Designing a minibinder against a WbqC family protein

A histidine, whose ring can both stack against side chains and form hydrogen bonds, sits on a helix of the target, a WbqC family protein from a Rhodospirillaceae bacterium. Around it lies a mostly helical patch of nonpolar and charged residues, the site for a 68-residue minibinder. All structures and binding effects here are computed, not measured.

Target sequence: MTVVAVMQPYFMPYAGYFRLFAAADLVAIFDCVQFPRRGWVHRNRLPSRKGEAEWLTLPLQKVRTSTQISNLRFTRDAPAEMVRRIHKFPSLDNCPLDLLSTIQDTTPPVTEYLETTLGLTCHMLNLPFVTVRTSTLDISPSLKGIDRVIAIAKNLGAKSYLNVQGGRNIYATDAFETRGISLRFLNDWQGSNWSLLHRLSCEPADKIATEIRAQS

Starting binder: MTEEELLKLIADFLKKLFKELEEGKNIIDIMLELYEFYEKNKISPKIFKILYKIALIAYRIKKKLKKK

In silico complex, binder last:
Amino acid sequence: MTVVAVMQPYFMPYAGYFRLFAAADLVAIFDCVQFPRRGWVHRNRLPSRKGEAEWLTLPLQKVRTSTQISNLRFTRDAPAEMVRRIHKFPSLDNCPLDLLSTIQDTTPPVTEYLETTLGLTCHMLNLPFVTVRTSTLDISPSLKGIDRVIAIAKNLGAKSYLNVQGGRNIYATDAFETRGISLRFLNDWQGSNWSLLHRLSCEPADKIATEIRAQS
Amino acid sequence: MTEEELLKLIADFLKKLFKELEEGKNIIDIMLELYEFYEKNKISPKIFKILYKIALIAYRIKKKLKKK
């Protein structure tokens, strides 16, 4: 029974999102949709020098409202900007060197950068990283929202669709099941909601990996 | 600034940076110094990326030798 998840690529998300990689057979990188400017694709929260939650935001070229995630690009000065922005977060003084070098490397397009950071994080957590970009799939441009997600899942041969959290929407359950895909949910995440960039800089990766698998 | 003047400025900065690495300064503070050098001297983003990679390589080598 093929379990598929479809997820926007997030910048160093919290541990709960990595349960998708433990529980799904395939995670589709949902880059064929409008970039949510106030979302988590390009930013996450870490404790600042004052101990308060502050955003670490990727330095992206300005884009039109309609721009898809797949078309995001870094600014020309992104390497320097990343150094300045990273310095605001004291836990990153202890960031594992491979992780630091990966999040600092803004050479690739944004989707590729996000895949690389997610893949390295999965590797550090001993999680499989089996993905496909939805922008590479032949999905009708007219399909939007949940209908587009279902079409992607069907294109990938999904028998079951896995959702991480907060998406226990009765409309979503009905939409998938009437189209022959069972919708599955993980329980609410218990634990820290800080970006894994912070947690991997101050906690053993094995501890976090155990926590993720226990809730997968 | 001439190319020769720029190369001299970069060389002097790298010597300072390598000395700080030997003295055990952490990589994040080293990277901030590189950023400040970049801003003060209006270094191009392409050159900044090269200098950052040099700093990171030097830091990795230092860490590896320290383990032995």
């Amino acid at each position: 029974m093929t379990v598929v998840a479809v997820m926007q690529p997030y910048f160093m998300p919290y541990a709960g999102y990595f349960r998708l990689f433990a529980a799904a057979d395939l995670v589709a990188i949902f880059d064929c949709v409008q970039f949510p400017r106030r979302g988590w694709v390009h930013r996450n929260r870490l404790p600042s020098r004052k101990g308060e939650a502050e955003w670490l935001t990727l330095p992206l070229q300005k884009v039109r409202t309609s721009t898809q995630i797949s078309n995001l690009r870094f600014t020309r000065d992104a390497p320097a900007e990343m150094v300045r922005r990273i310095h605001k977060f004291p836990s990153l003084d202890n960031c594992p060197l491979d992780l630091l070098s990966t999040i600092q490397d803004t050479t690739p397009p944004v989707t590729e950068y996000l895949e690389t950071t997610l893949g390295l994080t999965c590797h550090m957590l001993n999680l499989p990283f089996v993905t496909v970009r939805t922008s590479t799939l032949d999905i009708s441009p007219s399909l939007k929202g949940i209908d587009r997600v279902i079409a992607i899942a069907k294109n990938l041969g999904a028998k079951s669709y896995l959702n991480v959290q907060g998406g226990r929407n009765i409309y979503a359950t009905d939409a998938f099941e009437t189209r022959g895909i069972s919708l599955r949910f993980l329980n609410d995440w218990q634990g820290s909601n800080w970006s894994l960039l912070h947690r991997l800089s101050c906690e053993p990766a094995d501890k976090i990996a155990t926590e993720i698998r226990a809730q997968s | 600034m001439t190319e020769e003047e720029l190369l001299k400025l970069i060389a002097d900065f790298l010597k300072k940076l390598f000395k700080e690495l030997e003295e055990g300064k952490n990589i994040i503070d080293i990277m901030l110094e590189l950023y400040e050098f970049y801003e003060k001297n209006k270094i191009s983003p392409k050159i900044f990326k090269i200098l950052y990679k040099i700093a990171l390589i030097a830091y990795r080598i230092k860490k590896k030798l320290k383990k032995k």

The histidine is His87. Every residue named below with a number above 68 belongs to the target, and the rest belong to the binder, which meets the site mainly with its second and third helices. Each variant is made from, and compared with, the current lead, the best design so far.

Problem. Does M31A leave binding intact?

Solution. No, it is predicted to impair binding severely. Met31, on the second helix, rests against Val83 and Leu100, and with alanine there no reliable binding arrangement emerges. Lost nonpolar contact may matter in this setting. The starting design remains the current lead.

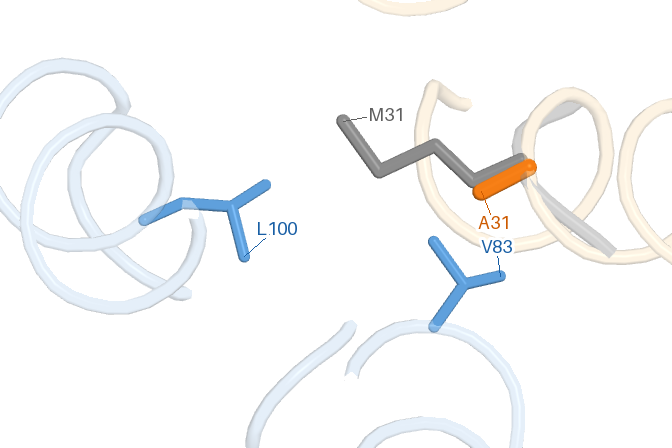
M31A overlaid on the starting pose near Val83 and Leu100, with the old side chain gray, the new one orange and target residues blue. Dashes in these pictures mark polar contacts in a single prediction; some don't hold up in repeat predictions, and the text doesn't count them.

Problem. Is Y59Q expected to increase the affinity of the binder for the target?

Solution. Yes, an increase is expected. Glutamine touches Leu97 from the third helix just as tyrosine does, so the ring seems dispensable. Elsewhere, Asp29 gains a hydrogen bond to His87 and Tyr52 reaches Pro79, while Ile27 leaves Leu100. The benefit may come from this small resettling. The variant becomes the current lead.

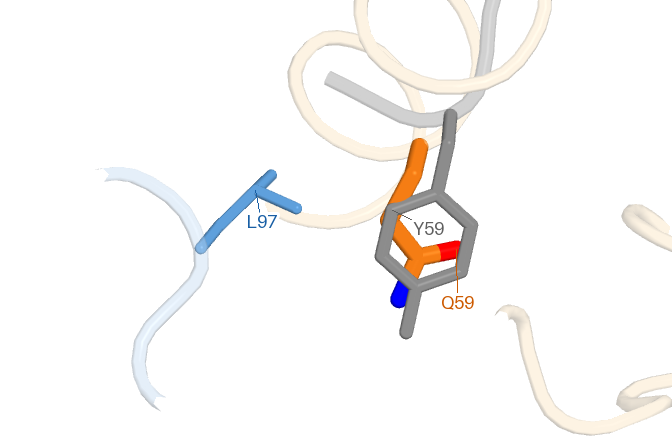
Y59Q beside the target's Leu97.

Problem. True or false: R60Y strengthens binding to the target.

Solution. False; modelled binding gets much weaker. Arg60, on the third helix, lies against Leu97, forms a salt bridge with Asp98 and hydrogen-bonds to Ser101. Tyrosine cannot supply the positive charge, which probably helps explain why the variant finds no convincing fit. Arg60 stays.

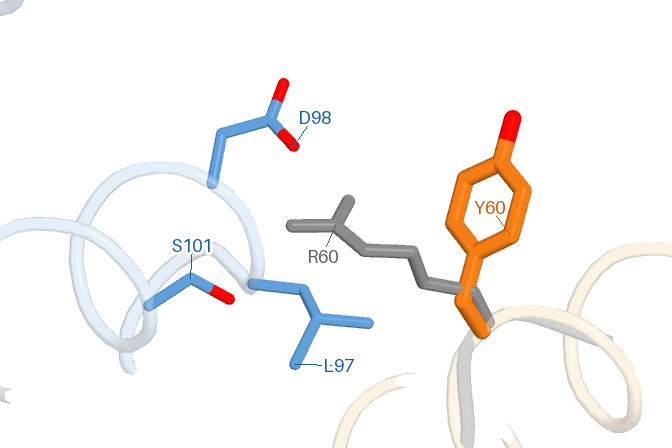
R60Y overlaid on the earlier pose, with Leu97, Asp98 and Ser101.

Problem. Do M31S and Y52L together leave binding intact?

Solution. No, they are predicted to impair it greatly. Ser31 keeps methionine's contact with Val83 but not the one with Gln104. On the third helix, Leu52 touches Val83 and Gln104, but lacks tyrosine's contact with Pro79 and its hydrogen bond to the Gln104 backbone. The Asp29 bond to His87 also disappears. Either replacement could be responsible, and neither is kept.

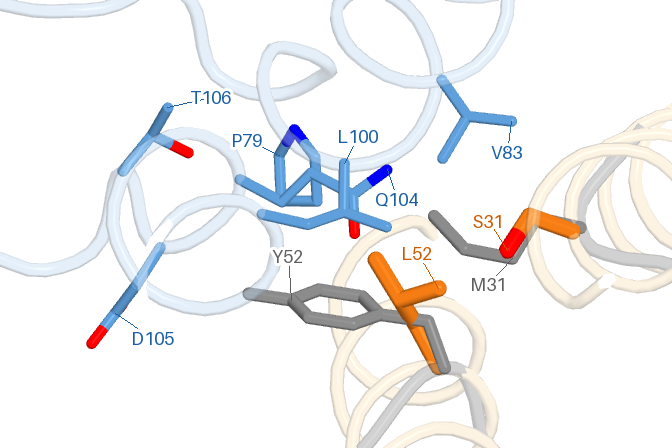
M31S and Y52L among Pro79, Val83, Leu100 and Gln104.

Problem. Are I28D and Y35N together expected to increase affinity?

Solution. No; a large decrease is expected, with no dependable placement on the target. On the second helix, Ile28 nestles against His87 and Leu100, and Tyr35 covers Ala80 and Arg84. A charged aspartate and a short, polar asparagine probably cover these surfaces poorly, though their effects cannot be separated. Both are dropped.

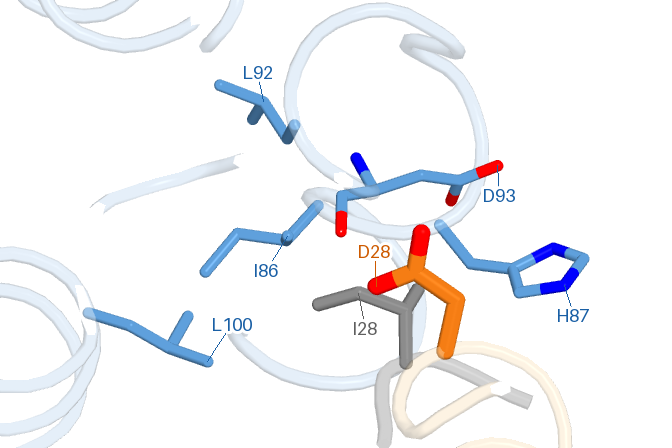
I28D overlaid on the earlier pose, near His87, Leu92 and Leu100.

Problem. True or false: D29H with L32R strengthens binding.

Solution. False; computed binding gets far weaker, and the complex is left uncertain. Both second-helix positions face His87, Asp29 through a hydrogen bond and Leu32 through nonpolar contact. Removing an acid while adding a positive charge may suit the histidine poorly, but neither replacement is tested alone. The current lead stands.

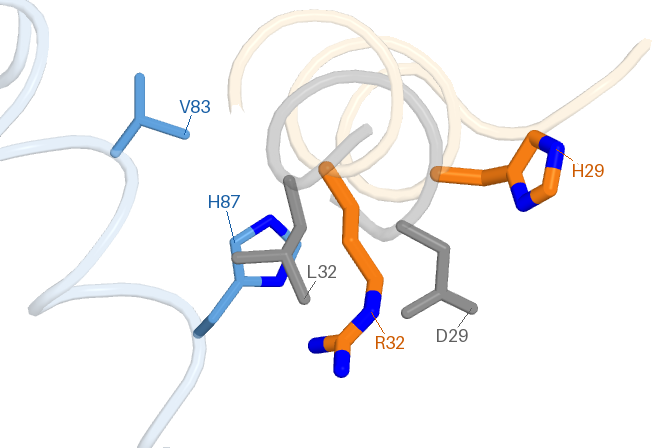
D29H and L32R near Val83 and His87.

Problem. Does L56W leave binding intact?

Solution. No, it is predicted to impair binding. Leu56, on the third helix, sits against Ser101. Tryptophan instead touches His87, Leu97 and Leu100, with the binder in a different orientation. The bulky ring perhaps does not fit the original arrangement, so leucine stays.

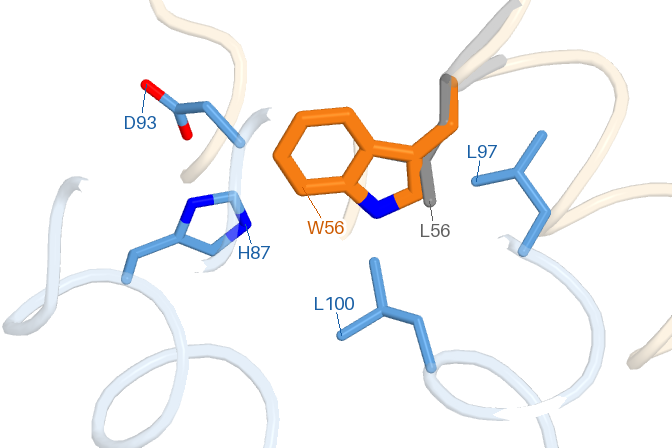
L56W with the old binder laid onto the new pose, near His87, Leu97 and Leu100.

Problem. Are M31R and F48L together expected to increase affinity?

Solution. No; a steep decrease is expected, and no credible complex forms. Met31 contacts Val83 and Gln104, while Phe48, on the third helix, spans Pro79, Ala80 and Val83. Arginine brings charge to this largely nonpolar area and leucine offers less surface than the ring. Either or both could hurt, and the pair is discarded.

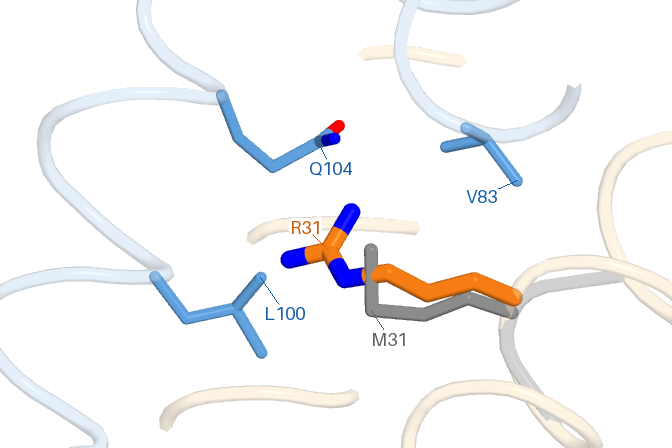
M31R overlaid on the earlier pose, with Val83, Leu100 and Gln104.

Problem. True or false: K49W strengthens binding.

Solution. False; predicted binding gets much weaker. Lys49, on the third helix, hydrogen-bonds to Thr107 in a target loop. The tryptophan variant has no trustworthy placement, perhaps because a rigid ring cannot stand in for the flexible amine in this design. Lysine stays.

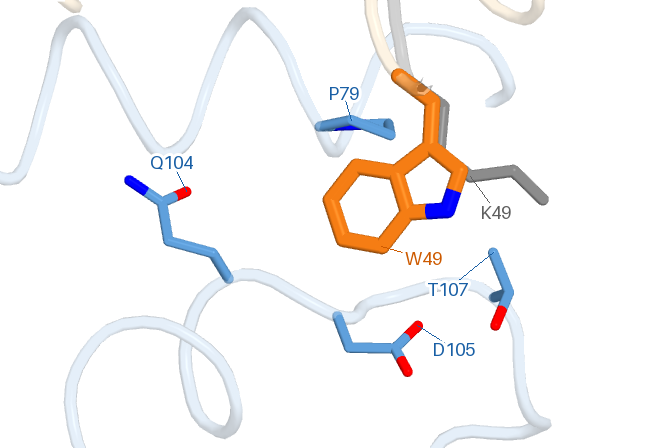
K49W near Pro79, Gln104, Asp105 and Thr107.

Problem. Does N26Q leave binding intact?

Solution. No, it is predicted to impair binding badly. Asn26, in the loop before the second helix, touches Asp93 and hydrogen-bonds to its backbone. The longer glutamine keeps the touch but loses the bond. The backbones of Ile27 and Ile28 now bond to Asp93, while Ile28 leaves Leu100, Met31 leaves Gln104 and Tyr52 leaves Pro79. The extra length seems to shift the binder at the cost of packing, and Asn26 is retained.

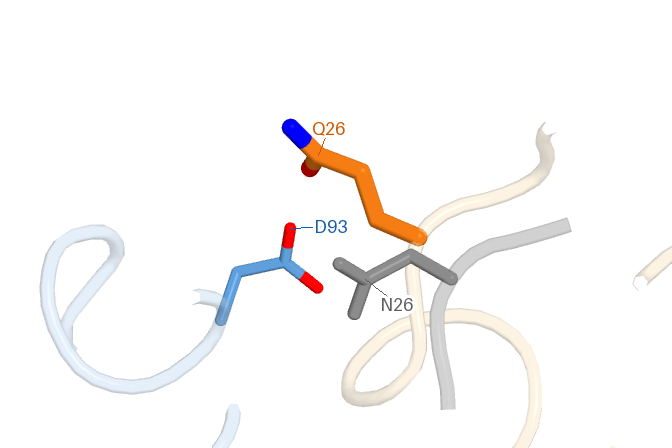
N26Q beside the target's Asp93.

Problem. Is K53H expected to increase affinity?

Solution. No; a large decrease is expected. Neither lysine nor histidine at this third-helix position makes a lasting contact with the target, so the contacts do not explain the result. The current lead is unchanged.

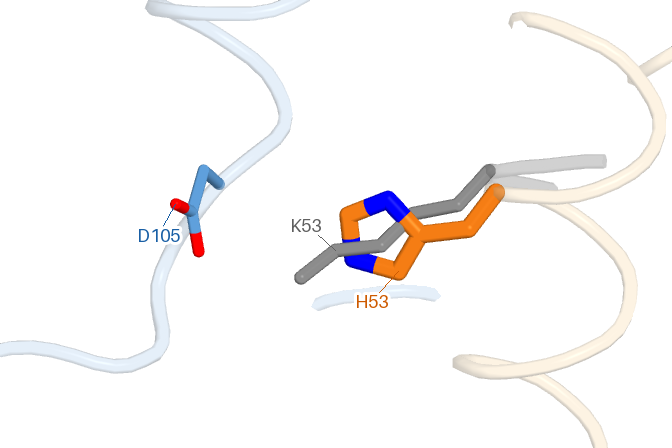
K53H with the target's Asp105.

Problem. True or false: M31A with K63E strengthens binding.

Solution. True, predicted binding improves greatly. Ala31 keeps the contact with Val83 and gives up Gln104. Tyr52 moves from Pro79 to Val83, and Lys49 now meets Pro79. On the third helix, Lys63 has no stable contact, and Glu63 only grazes Leu97.

M31A alone fares badly in the starting design, but here it has both Gln59 and Glu63 for company. Its effect appears to depend on context, and neither replacement can take sole credit. Both enter the current lead.

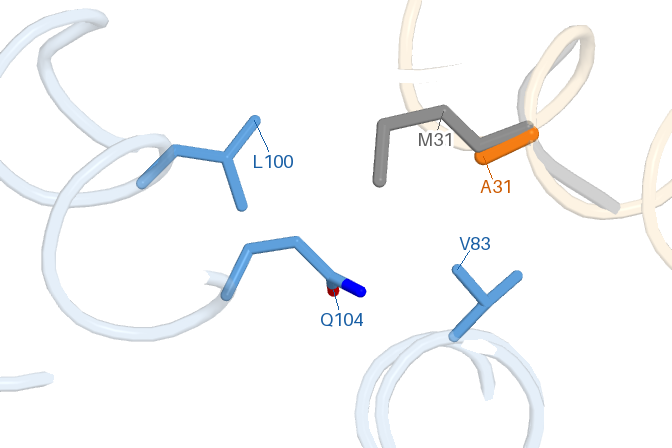
M31A with Val83, Leu100 and Gln104.

Problem. In this new current lead, does K49W leave binding intact?

Solution. No, it is again predicted to impair binding severely. Tryptophan keeps lysine's contact with Pro79 and adds Gln104 and Asp105, while Tyr52 gains a hydrogen bond to Gln104. The bond to Thr107 is lost, however, and the added contacts apparently do not compensate here. Lys49 remains.

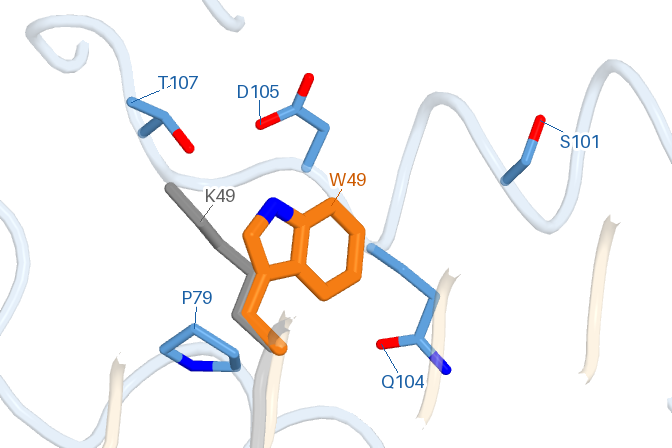
K49W among Pro79, Ser101, Gln104, Asp105 and Thr107.

Problem. Is A31V expected to increase affinity?

Solution. No; a sharp decrease is expected. Ala31 sits against Val83, and with valine the binder has no well-defined position. Since the larger methionine is accommodated in earlier designs, size alone is an unlikely cause. Valine's branching near the backbone may crowd the contact or disfavor the helix. Alanine stays.

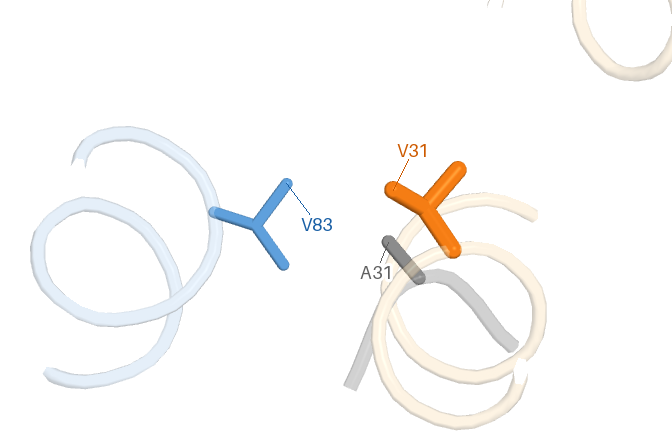
A31V beside the target's Val83.

Problem. True or false: L32Y strengthens binding.

Solution. True, modelled binding improves. Leu32 touches only His87, whereas tyrosine reaches both His87 and Arg84. An aromatic ring pairs well with histidine and arginine side chains, which plausibly explains the gain. Tyr32 joins the current lead.

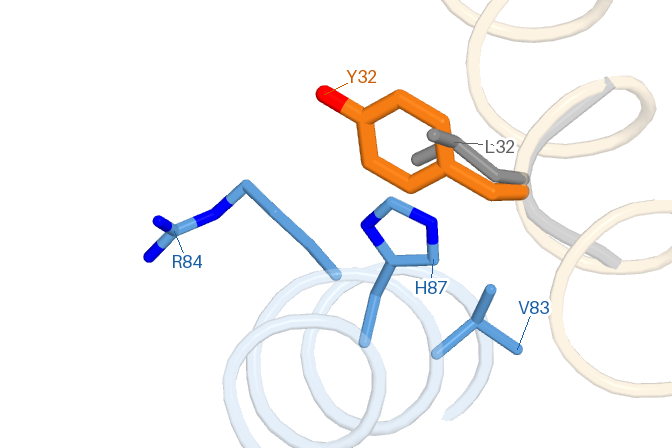
L32Y with Val83, Arg84 and His87.

Problem. Do K46E and K49W together leave binding intact?

Solution. Yes, predicted binding is essentially untouched. Lys46, on the third helix, makes no consistent contact, but Glu46 forms a salt bridge with Arg76. Trp49 lies against Pro79, Gln104, Asp105 and Thr107 without lysine's hydrogen bond, and Glu63 settles against Leu97. The salt bridge may offset the cost of tryptophan, though Tyr32 is also new since K49W was last tried. With no clear gain, neither is adopted.

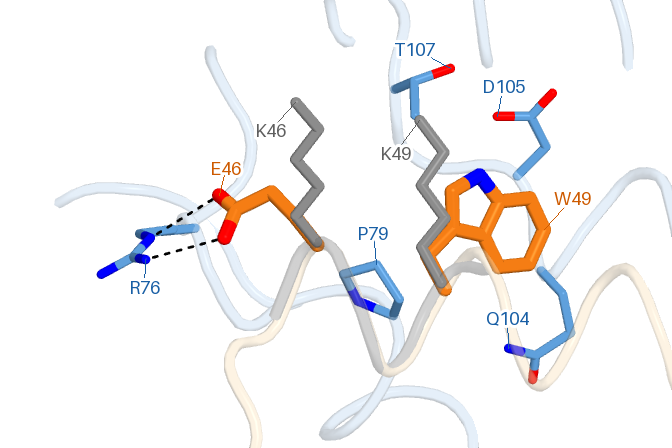
K46E and K49W with Arg76, Pro79, Gln104, Asp105 and Thr107.

The best design overall carries M31A, L32Y, Y59Q and K63E. It is predicted to bind far better than the start, and its interface is modelled with confidence.

Final binder: MTEEELLKLIADFLKKLFKELEEGKNIIDIAYELYEFYEKNKISPKIFKILYKIALIAQRIKEKLKKK

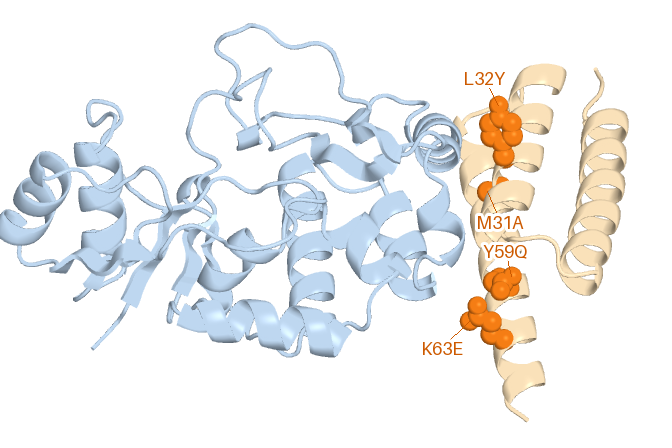
The final complex, with the target pale blue, the binder pale orange and side chains that differ from the start as orange spheres.

Against this target, the predictions favor a nonpolar and aromatic center: Ile28 against His87 and Leu100, Tyr32 against Arg84 and His87, and Tyr35, Phe48 and Tyr52 covering the stretch from Pro79 to Arg84 and across to Gln104. The evidence for positions 28, 35, 48 and 52 comes only from paired replacements. Alanine suits position 31 beside Val83 when Gln59 and Glu63 are present, and leucine suits position 56.

Around that center, the predictions favor polar side chains of matching length and charge: Asn26 for the Asp93 backbone, Asp29 for His87, Lys49 for Thr107, and Arg60 for Asp98 and Ser101, with Gln59 beside Leu97. They disfavor valine at 31, glutamine at 26, tryptophan at 56, tyrosine at 60, tryptophan alone at 49 and, for unclear reasons, histidine at 53.